# A minibinder along the helix and strand edge of an ACT domain

The binder covers a helix of the target, the exposed strand beside it and the loops at their ends. The target is an ACT domain-containing protein from unclassified Candidatus Micrarchaeota. The 90-residue binder lays its second helix across this surface and pairs its first strand with the target's strand.

Target sequence: MKELHVIAANQPGVLAGISDALYAENVNIESIVAESMGDNGVIRLLTRDAVKARKALEGLGYKVMDSDILVLGLADKPGELARISHLLGENGVNIENVYLLSKEQNTTFLAMRVSDYNHARKLLVREVRD

Starting binder sequence: DDDKTFADLLLELLEAAEDLASSDVDDQEQFNRRLRDLFEAAWRLRSYARRHPEETGVSPDASLKVEAAKEGGRVRVEVYINGRPLFRVS

Predicted structure:
Amino acid sequence: MKELHVIAANQPGVLAGISDALYAENVNIESIVAESMGDNGVIRLLTRDAVKARKALEGLGYKVMDSDILVLGLADKPGELARISHLLGENGVNIENVYLLSKEQNTTFLAMRVSDYNHARKLLVREVRD
Amino acid sequence: DDDKTFADLLLELLEAAEDLASSDVDDQEQFNRRLRDLFEAAWRLRSYARRHPEETGVSPDASLKVEAAKEGGRVRVEVYINGRPLFRVS
């Protein structure tokens, strides 16, 4: 799973054009944020379809920045996220963003961007689900 | 040029958000189509506010943020002005 970032002009049809391009490539969107300030905006996309999403966005002429995202399965009980957060912090890994994906049976699935993807994966071998 | 007010555009944005939030998380075509409608409504509202700062009380440099996320088998939509929640639907 990837988190993609695009800088776009705040002009008529720009946001709709991005949406249409993602649709034309049938991109599965887990989360999307559009934030505009002044003449520019930032689009942030969380997706399992990073290849399709990059194709769609680059096809419109955008520069696409991406980040690896951990997919974690945590036991659905109190304190599990706190335990993970403490483990990562003790090992010098910063949590930069967290997304709730789903709750299934006894498991909560999260998507997480961290400062050190490979280190976090090694620390969380039992929790990783990507 | 439209005769719509800021309140009209805000209502259209809320309606687009409610439509998207009612989407089946497994129907990617419907989600993407309704996301397009949400983005158009958001752009129109922001454009209006920037053109009429004295009418809306919204600063010309105010940020507008729109988030759509698939969470726990439901779609959540949130809209913020200057980092403060305007509305949330799910």
């Amino acid at each position: 799973m990837k988190e993609l970032h695009v800088i776009a002009a705040n002009q008529p049809g720009v946001l709709a054009g991005i949406s249409d391009a993602l649709y034309a490539e049938n991109v599965n969107i887990e989360s999307i944020v559009a934030e505009s300030m002044g003449d520019n905006g930032v689009i942030r996309l969380l997706t399992r379809d990073a290849v399709k999403a990059r194709k769609a966005l680059e096809g419109l002429g955008y520069k696409v920045m991406d980040s690896d995202i951990l997919v974690l399965g945590l036991a659905d009980k109190p304190g599990e996220l706190a335990r993970i957060s403490h483990l990562l912090g003790e090992n010098g890994v910063n949590i930069e963003n967290v997304y709730l994906l789903s709750k299934e049976q006894n498991t909560t699935f999260l998507a997480m961007r961290v400062s050190d993807y490979n280190h976090a994966r090694k620390l969380l071998v039992r929790e990783v689900r990507d | 040029d439209d005769d719509k007010t800021f309140a009209d555009l805000l209502l259209e944005l809320l309606e687009a958000a409610e439509d998207l939030a009612s989407s089946d998380v497994d129907d990617q075509e419907q989600f993407n189509r309704r996301l397009r409608d949400l983005f158009e409504a958001a752009w129109r509202l922001r454009s209006y506010a920037r053109r009429h700062p004295e009418e809306t009380g919204v600063s010309p440099d105010a940020s507008l943020k729109v988030e759509a996320a698939k969470e726990g088998g439901r779609v959540r939509v949130e809209v913020y002005i200057n980092g403060r929640p305007l509305f949330r639907v799910s």

Every structure and every effect on binding described here comes from prediction, with nothing measured. Each step mutates the running best, initially the starting design, and is compared with it. Mutations are always in the binder, and target residues are labelled as such.

## The start of the helix and the end of the strand

Step 1 is N32K, at a helix position where the asparagine rests against target Y23. The design scores far below the running best and is dropped. The model cannot place it reliably on the target, perhaps because a long, charged side chain fits poorly so close to the target's helix.

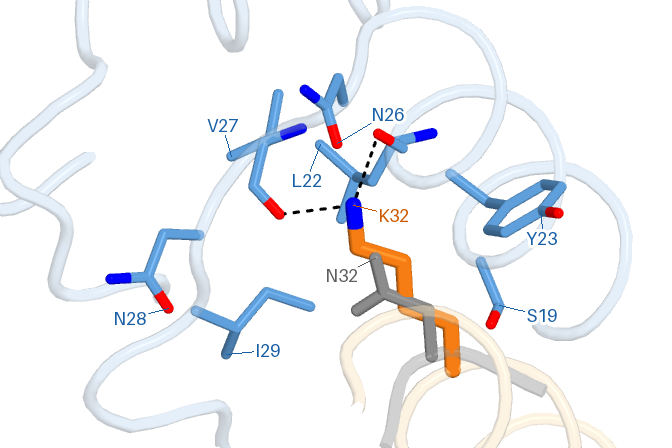
N32K near target L22, Y23 and I29, with the old side chain in gray, the new one in orange and target residues in blue. The close-ups each come from a single predicted structure, whose polar contacts are dashed; the text follows the consensus of the predictions, so the two can differ.

Step 2 combines F31L, S63E and E71D. In the helix, F31 lies against target I29, while loop residue S63 grazes target E35 to M37 and strand residue E71 grazes target L100 and L101. The set is predicted to be harmful and is not kept. L31 has no consistent contact, and the other two remain peripheral. Lost hydrophobic cover of target I29 is a plausible cause, though these mutations cannot be separated.

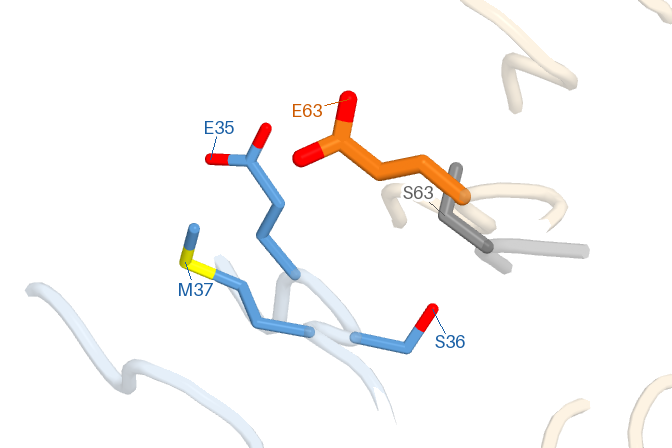
S63E beside target E35, S36 and M37.

Step 3 tries K70M in the strand. The lysine hydrogen-bonds to target N28 and the backbone of target I29, leans on I29, and pairs through its own backbone with target E30. By the model, this variant is less likely to bind. M70 retains only the backbone pairing, which suggests that matching lysine's length cannot make up for losing its amine.

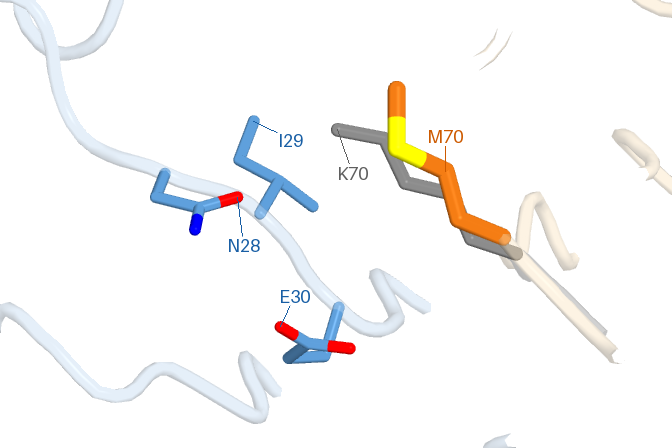
K70M with target N28, I29 and E30.

Step 4, K70Y, replaces the same lysine, still bonded to target N28 and I29. It scores far below the running best, so K70 stays. No dependable bound structure emerges; a rigid ring may be too bulky here, and its hydroxyl a poor substitute for the amine.

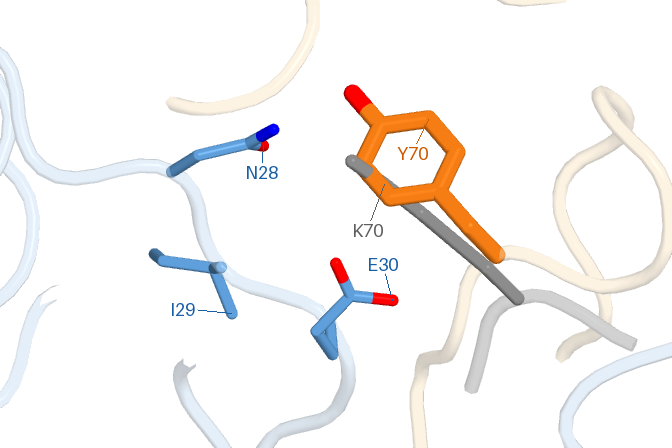
K70Y next to target N28, I29 and E30.

Step 5 makes E29R in the helix, where the glutamate touches and hydrogen-bonds to target Y23. The mutation is predicted to be helpful and joins the running best. R29 gives up that bond but lies against both target Y23 and N26. Its longer side chain probably covers this end of the target's helix better, although binder R50 loses a salt bridge to target D39 elsewhere.

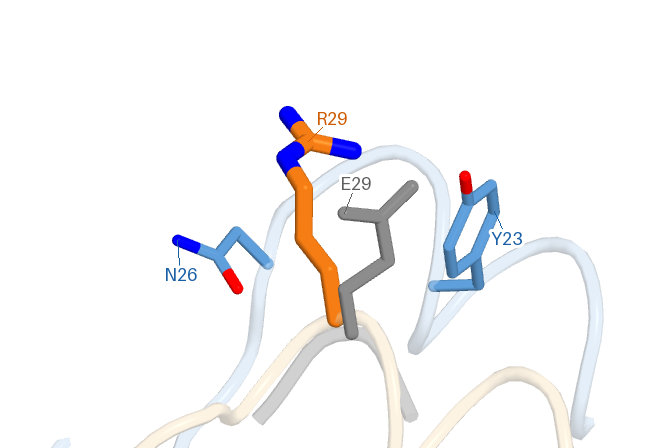
E29R alongside target Y23 and N26.

## The strand's side chains

Step 6 is E67R, at a glutamate that rests on target V33. The charge reversal is predicted to be harmless but brings no gain, and is not kept. R67 touches the same valine, so the contact likely depends on the side chain's carbon stem more than its charge.

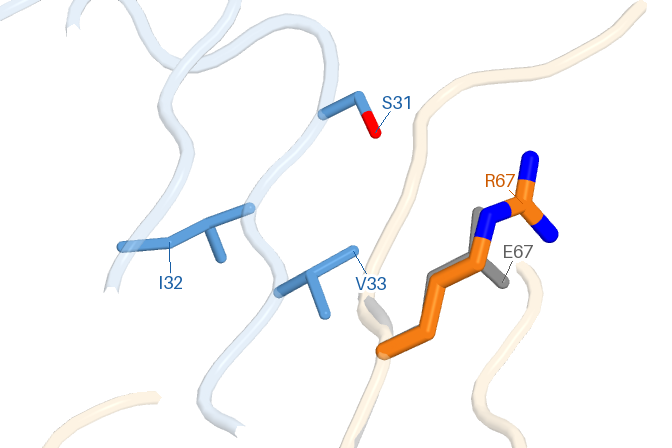
E67R by target S31, I32 and V33.

Step 7 introduces E71R, where the glutamate now sits against target L100. It scores level with the running best, and E71 remains. R71 only brushes the leucine. Neither charge seems to offer this hydrophobic neighbor an advantage.

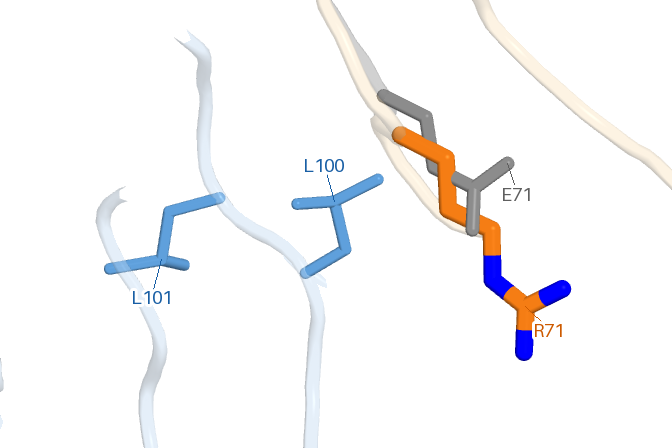
E71R near target L100 and L101.

## Helix and strand together

Step 8 brings Q28N, S47Q and A69H. Helix residue Q28 hydrogen-bonds to target N28 and the backbone of target N26, S47 further along has no lasting contact, and strand residue A69 touches target S31. The design scores above the running best, and all three are carried forward.

Binder N28 nestles against target N26, V27 and N28 without the former hydrogen bonds, Q47 stays clear of the target, and H69 adds a hydrogen bond to target S31. A polar partner for that serine and a snug fit at the loop are both plausible contributors, but neither is isolated.

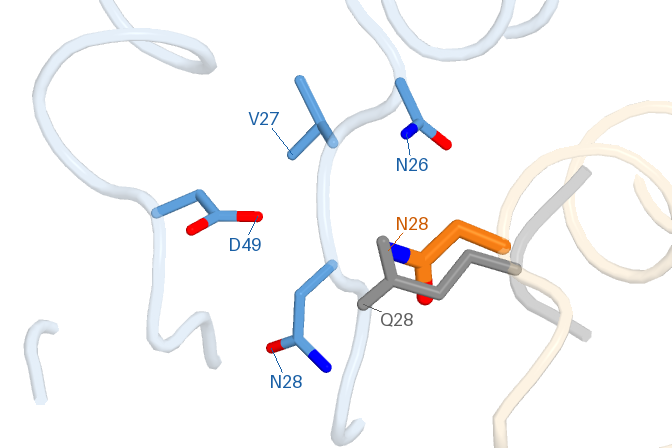
Q28N among target N26, V27, N28 and D49.

Step 9 combines R33E, F39Y and E71Q. R33 lies against target Y23, F39 in mid-helix meets target L15, I32 and A34, and E71 touches target L100. By the model, the result is far less likely to bind, and it is discarded. E33 and Q71 keep their partners, but Y39 loses target I32, and binder R46 lets go of target S36 and G38. A hydroxyl in this hydrophobic patch may displace the helix, though the other mutations could share the blame.

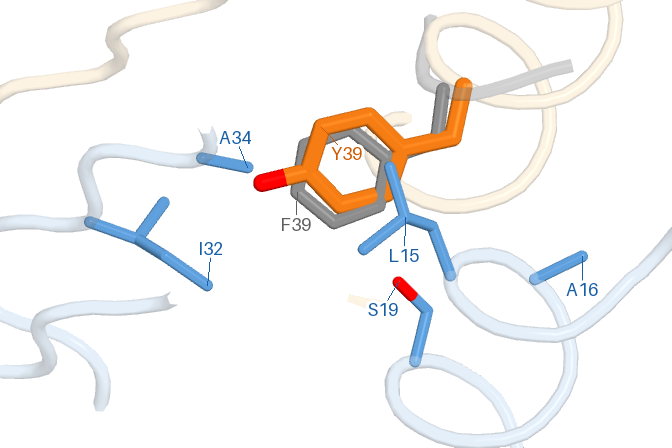
F39Y facing target L15, I32 and A34.

Step 10 is K70L. The lysine here contacts target I29 and E30 and hydrogen-bonds to the I29 backbone. Leucine is predicted to be harmful and is rejected. L70 holds on to target E30 but loses I29. As with methionine, the missing amine is the likely reason.

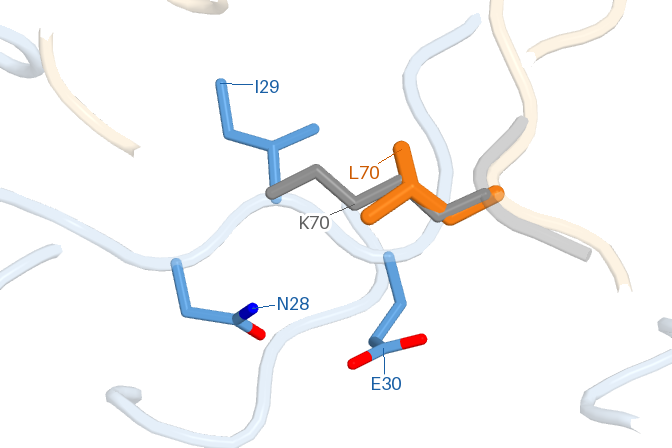
K70L beside target N28, I29 and E30.

## The far end of the helix

Step 11 tries R46Q. The arginine touches target S36 and hydrogen-bonds to it and to the backbone of target G38. Predicted binding is essentially unchanged, and R46 stays. Q46 keeps only the bond to S36, so the reach to G38 appears dispensable.

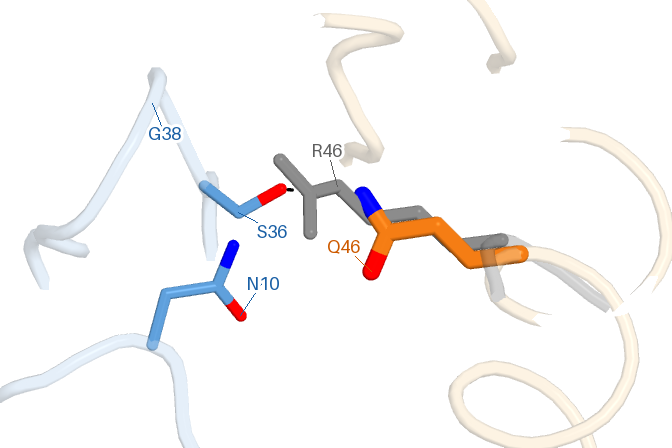
R46Q with target N10, S36 and G38.

Step 12, R46Y, replaces the same link to target S36 and G38. This too scores on a par with the running best and is not adopted. Y46 merely skims target N10 and S36, suggesting that the arginine's hydrogen bonds add little overall.

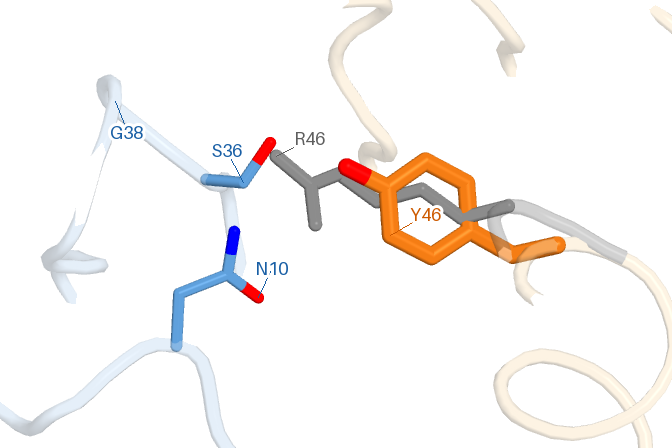
R46Y near target N10, S36 and G38.

## The paired strand and its neighbors

Step 13 groups R29A, E67A and A68S. R29 spans target Y23 and N26, E67 rests on target V33, and A68 pairs through its backbone with target I32. The design scores below the running best and is set aside. The strand contacts survive, but A29 no longer reaches target N26, and binder N28 and N32 lose nearby contacts. A loosened start of the helix would fit step 5, although the cause is not isolated.

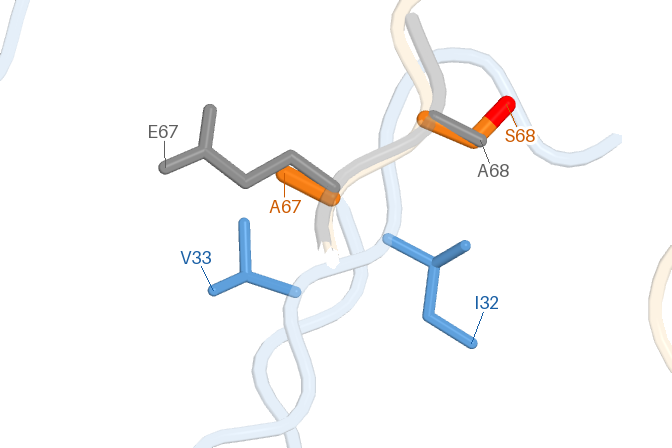
A68S and E67A opposite target I32 and V33.

Step 14 makes A68I, where alanine contacts target I32 only through the backbone. The mutation is predicted to be neutral and is not retained. I68 adds side-chain contact with that isoleucine while binder N32 loses touch with target I29, so the gain may be offset.

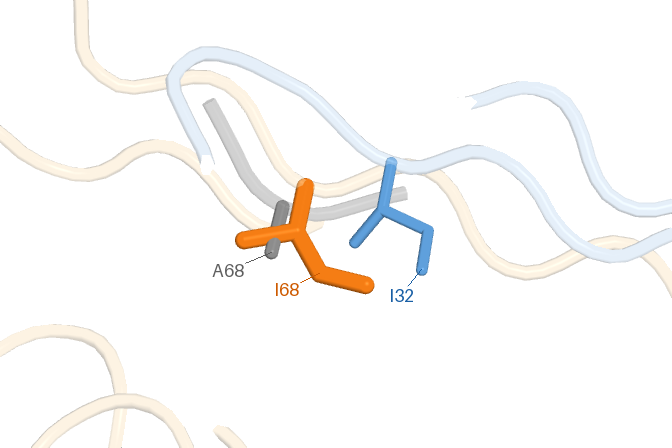
A68I against target I32.

Step 15 is E71I, at the glutamate beside target L100. By the model, the design is more likely to bind, and it becomes the running best. I71 touches the same leucine, and binder N28 gains a hydrogen bond to the backbone of target N26. Since arginine made no difference here, the benefit probably comes from giving the leucine a branched hydrophobic partner.

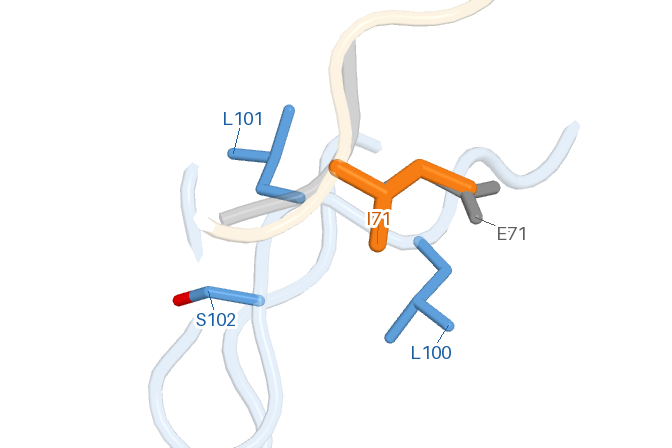
E71I with target L100, L101 and S102.

Step 16 combines N28Q, L64S and I71M. Binder N28 fits against target N26 to N28, L64 pairs through its backbone with target S36, and I71 meets target L100. The combination is predicted to be harmful and is dropped. Q28 trades its bond to target N26 for bonds to target V27 and N28, S64 adds one to S36, and M71 still touches L100. Binder R29 loses a bond to the target Y23 backbone, and binder E40 leaves target A16. The contacts do not single out a cause.

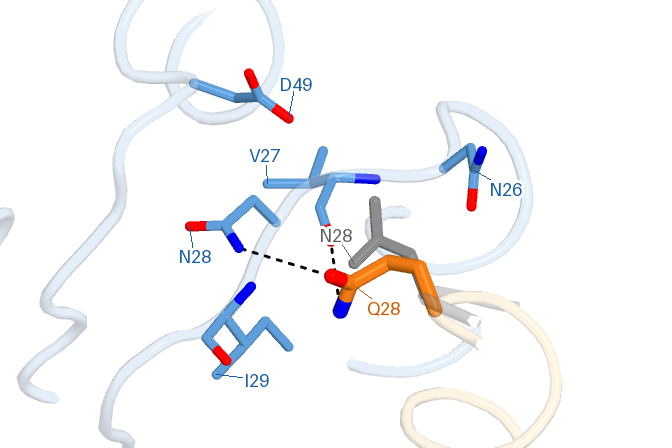
N28Q among target N26, V27, N28 and I29.

## The loops flanking the target's strand

Step 17 tries N32L. The asparagine now hydrogen-bonds to the backbones of target L22 and V27 and touches target Y23 and I29. The variant scores about the same as the running best, so N32 remains. L32 lies against target L22, Y23, N26 and I29. Hydrophobic contact apparently compensates for the lost bonds, and leucine, unlike lysine, is compact and uncharged.

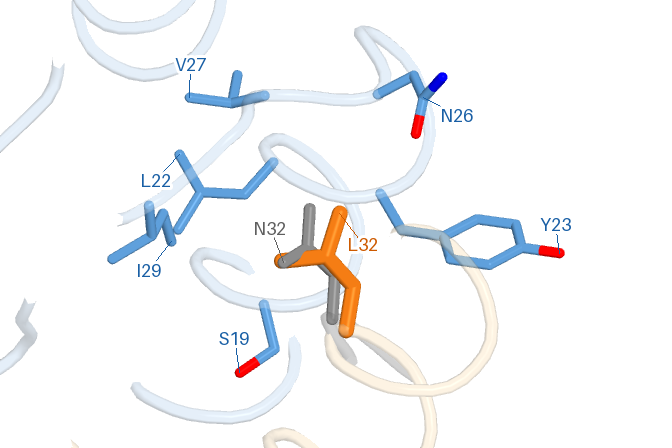
N32L surrounded by target L22, Y23, N26, V27 and I29.

Step 18 is S63T, at the loop serine that grazes target E35, S36 and M37. It is predicted to make no difference and is not kept. T63 only brushes E35 and S36, probably too loosely for an extra methyl group to matter.

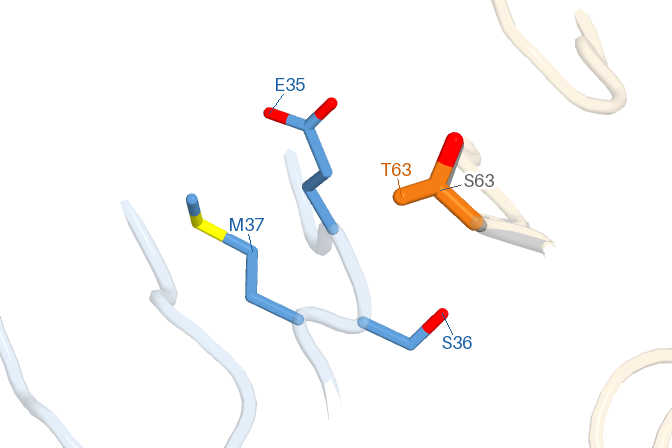
S63T beside target E35, S36 and M37.

Step 19 brings L38V, W43E and L64I. In the helix, L38 has no persistent contact and W43 covers target N10, Q11 and P12; L64 pairs with target S36. Together they are predicted to be harmless, without improvement, and the running best stands. V38 stays away from the target, E43 touches only P12, and I64 preserves the pairing. The tryptophan's broad contact seems dispensable, at least in this combination.

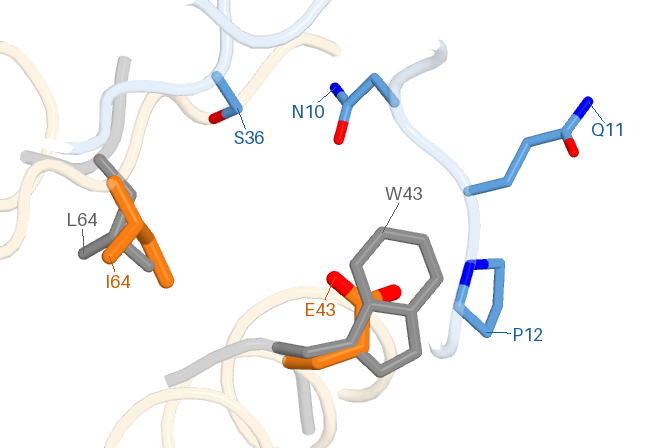
L64I and W43E with target N10, Q11, P12 and S36.

## The whole interface

The overall best comes from step 15 and carries Q28N, E29R, S47Q, A69H and E71I. It scores far above the starting design, with a confidently predicted interface.

Final binder sequence: DDDKTFADLLLELLEAAEDLASSDVDDNRQFNRRLRDLFEAAWRLRQYARRHPEETGVSPDASLKVEAHKIGGRVRVEVYINGRPLFRVS

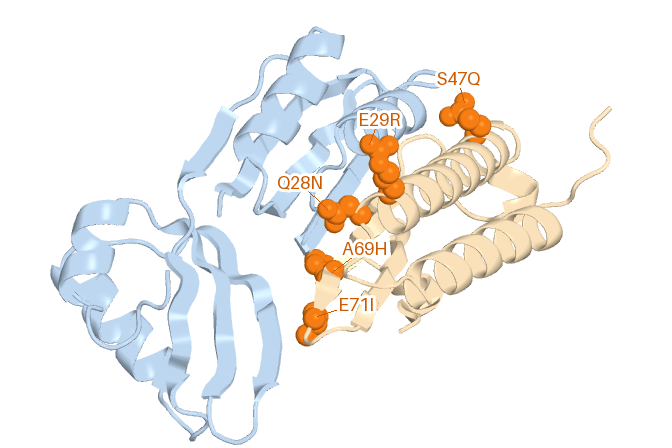
The final complex, with the target in pale blue, the binder in pale orange and side chains that differ from the start as orange spheres.

The predictions favor a binder strand that pairs through positions 64, 66, 68 and 70 with target S36, A34, I32 and E30. Position 70 does best as lysine, whose amine can reach the target's backbone, and position 71 as isoleucine against target L100. Histidine at 69, bonded to target S31, and asparagine at 28 are supported only as part of a group.

On the helix, the model prefers arginine to glutamate at 29, spanning target Y23 and N26, and a compact, uncharged residue at 32. The best design keeps F31, L35 and F39 on the hydrophobic surface of target L15, I29, I32 and A34, and a salt bridge from R36 to target D20, though none of these is tested alone. Positions 46, 63, 67 and 68 accept the single substitutions tried.

The predictions argue against lysine at 32 and against methionine, leucine or especially tyrosine at 70. With less certainty, they also discourage shrinking F31 or R29, or adding a hydroxyl to F39.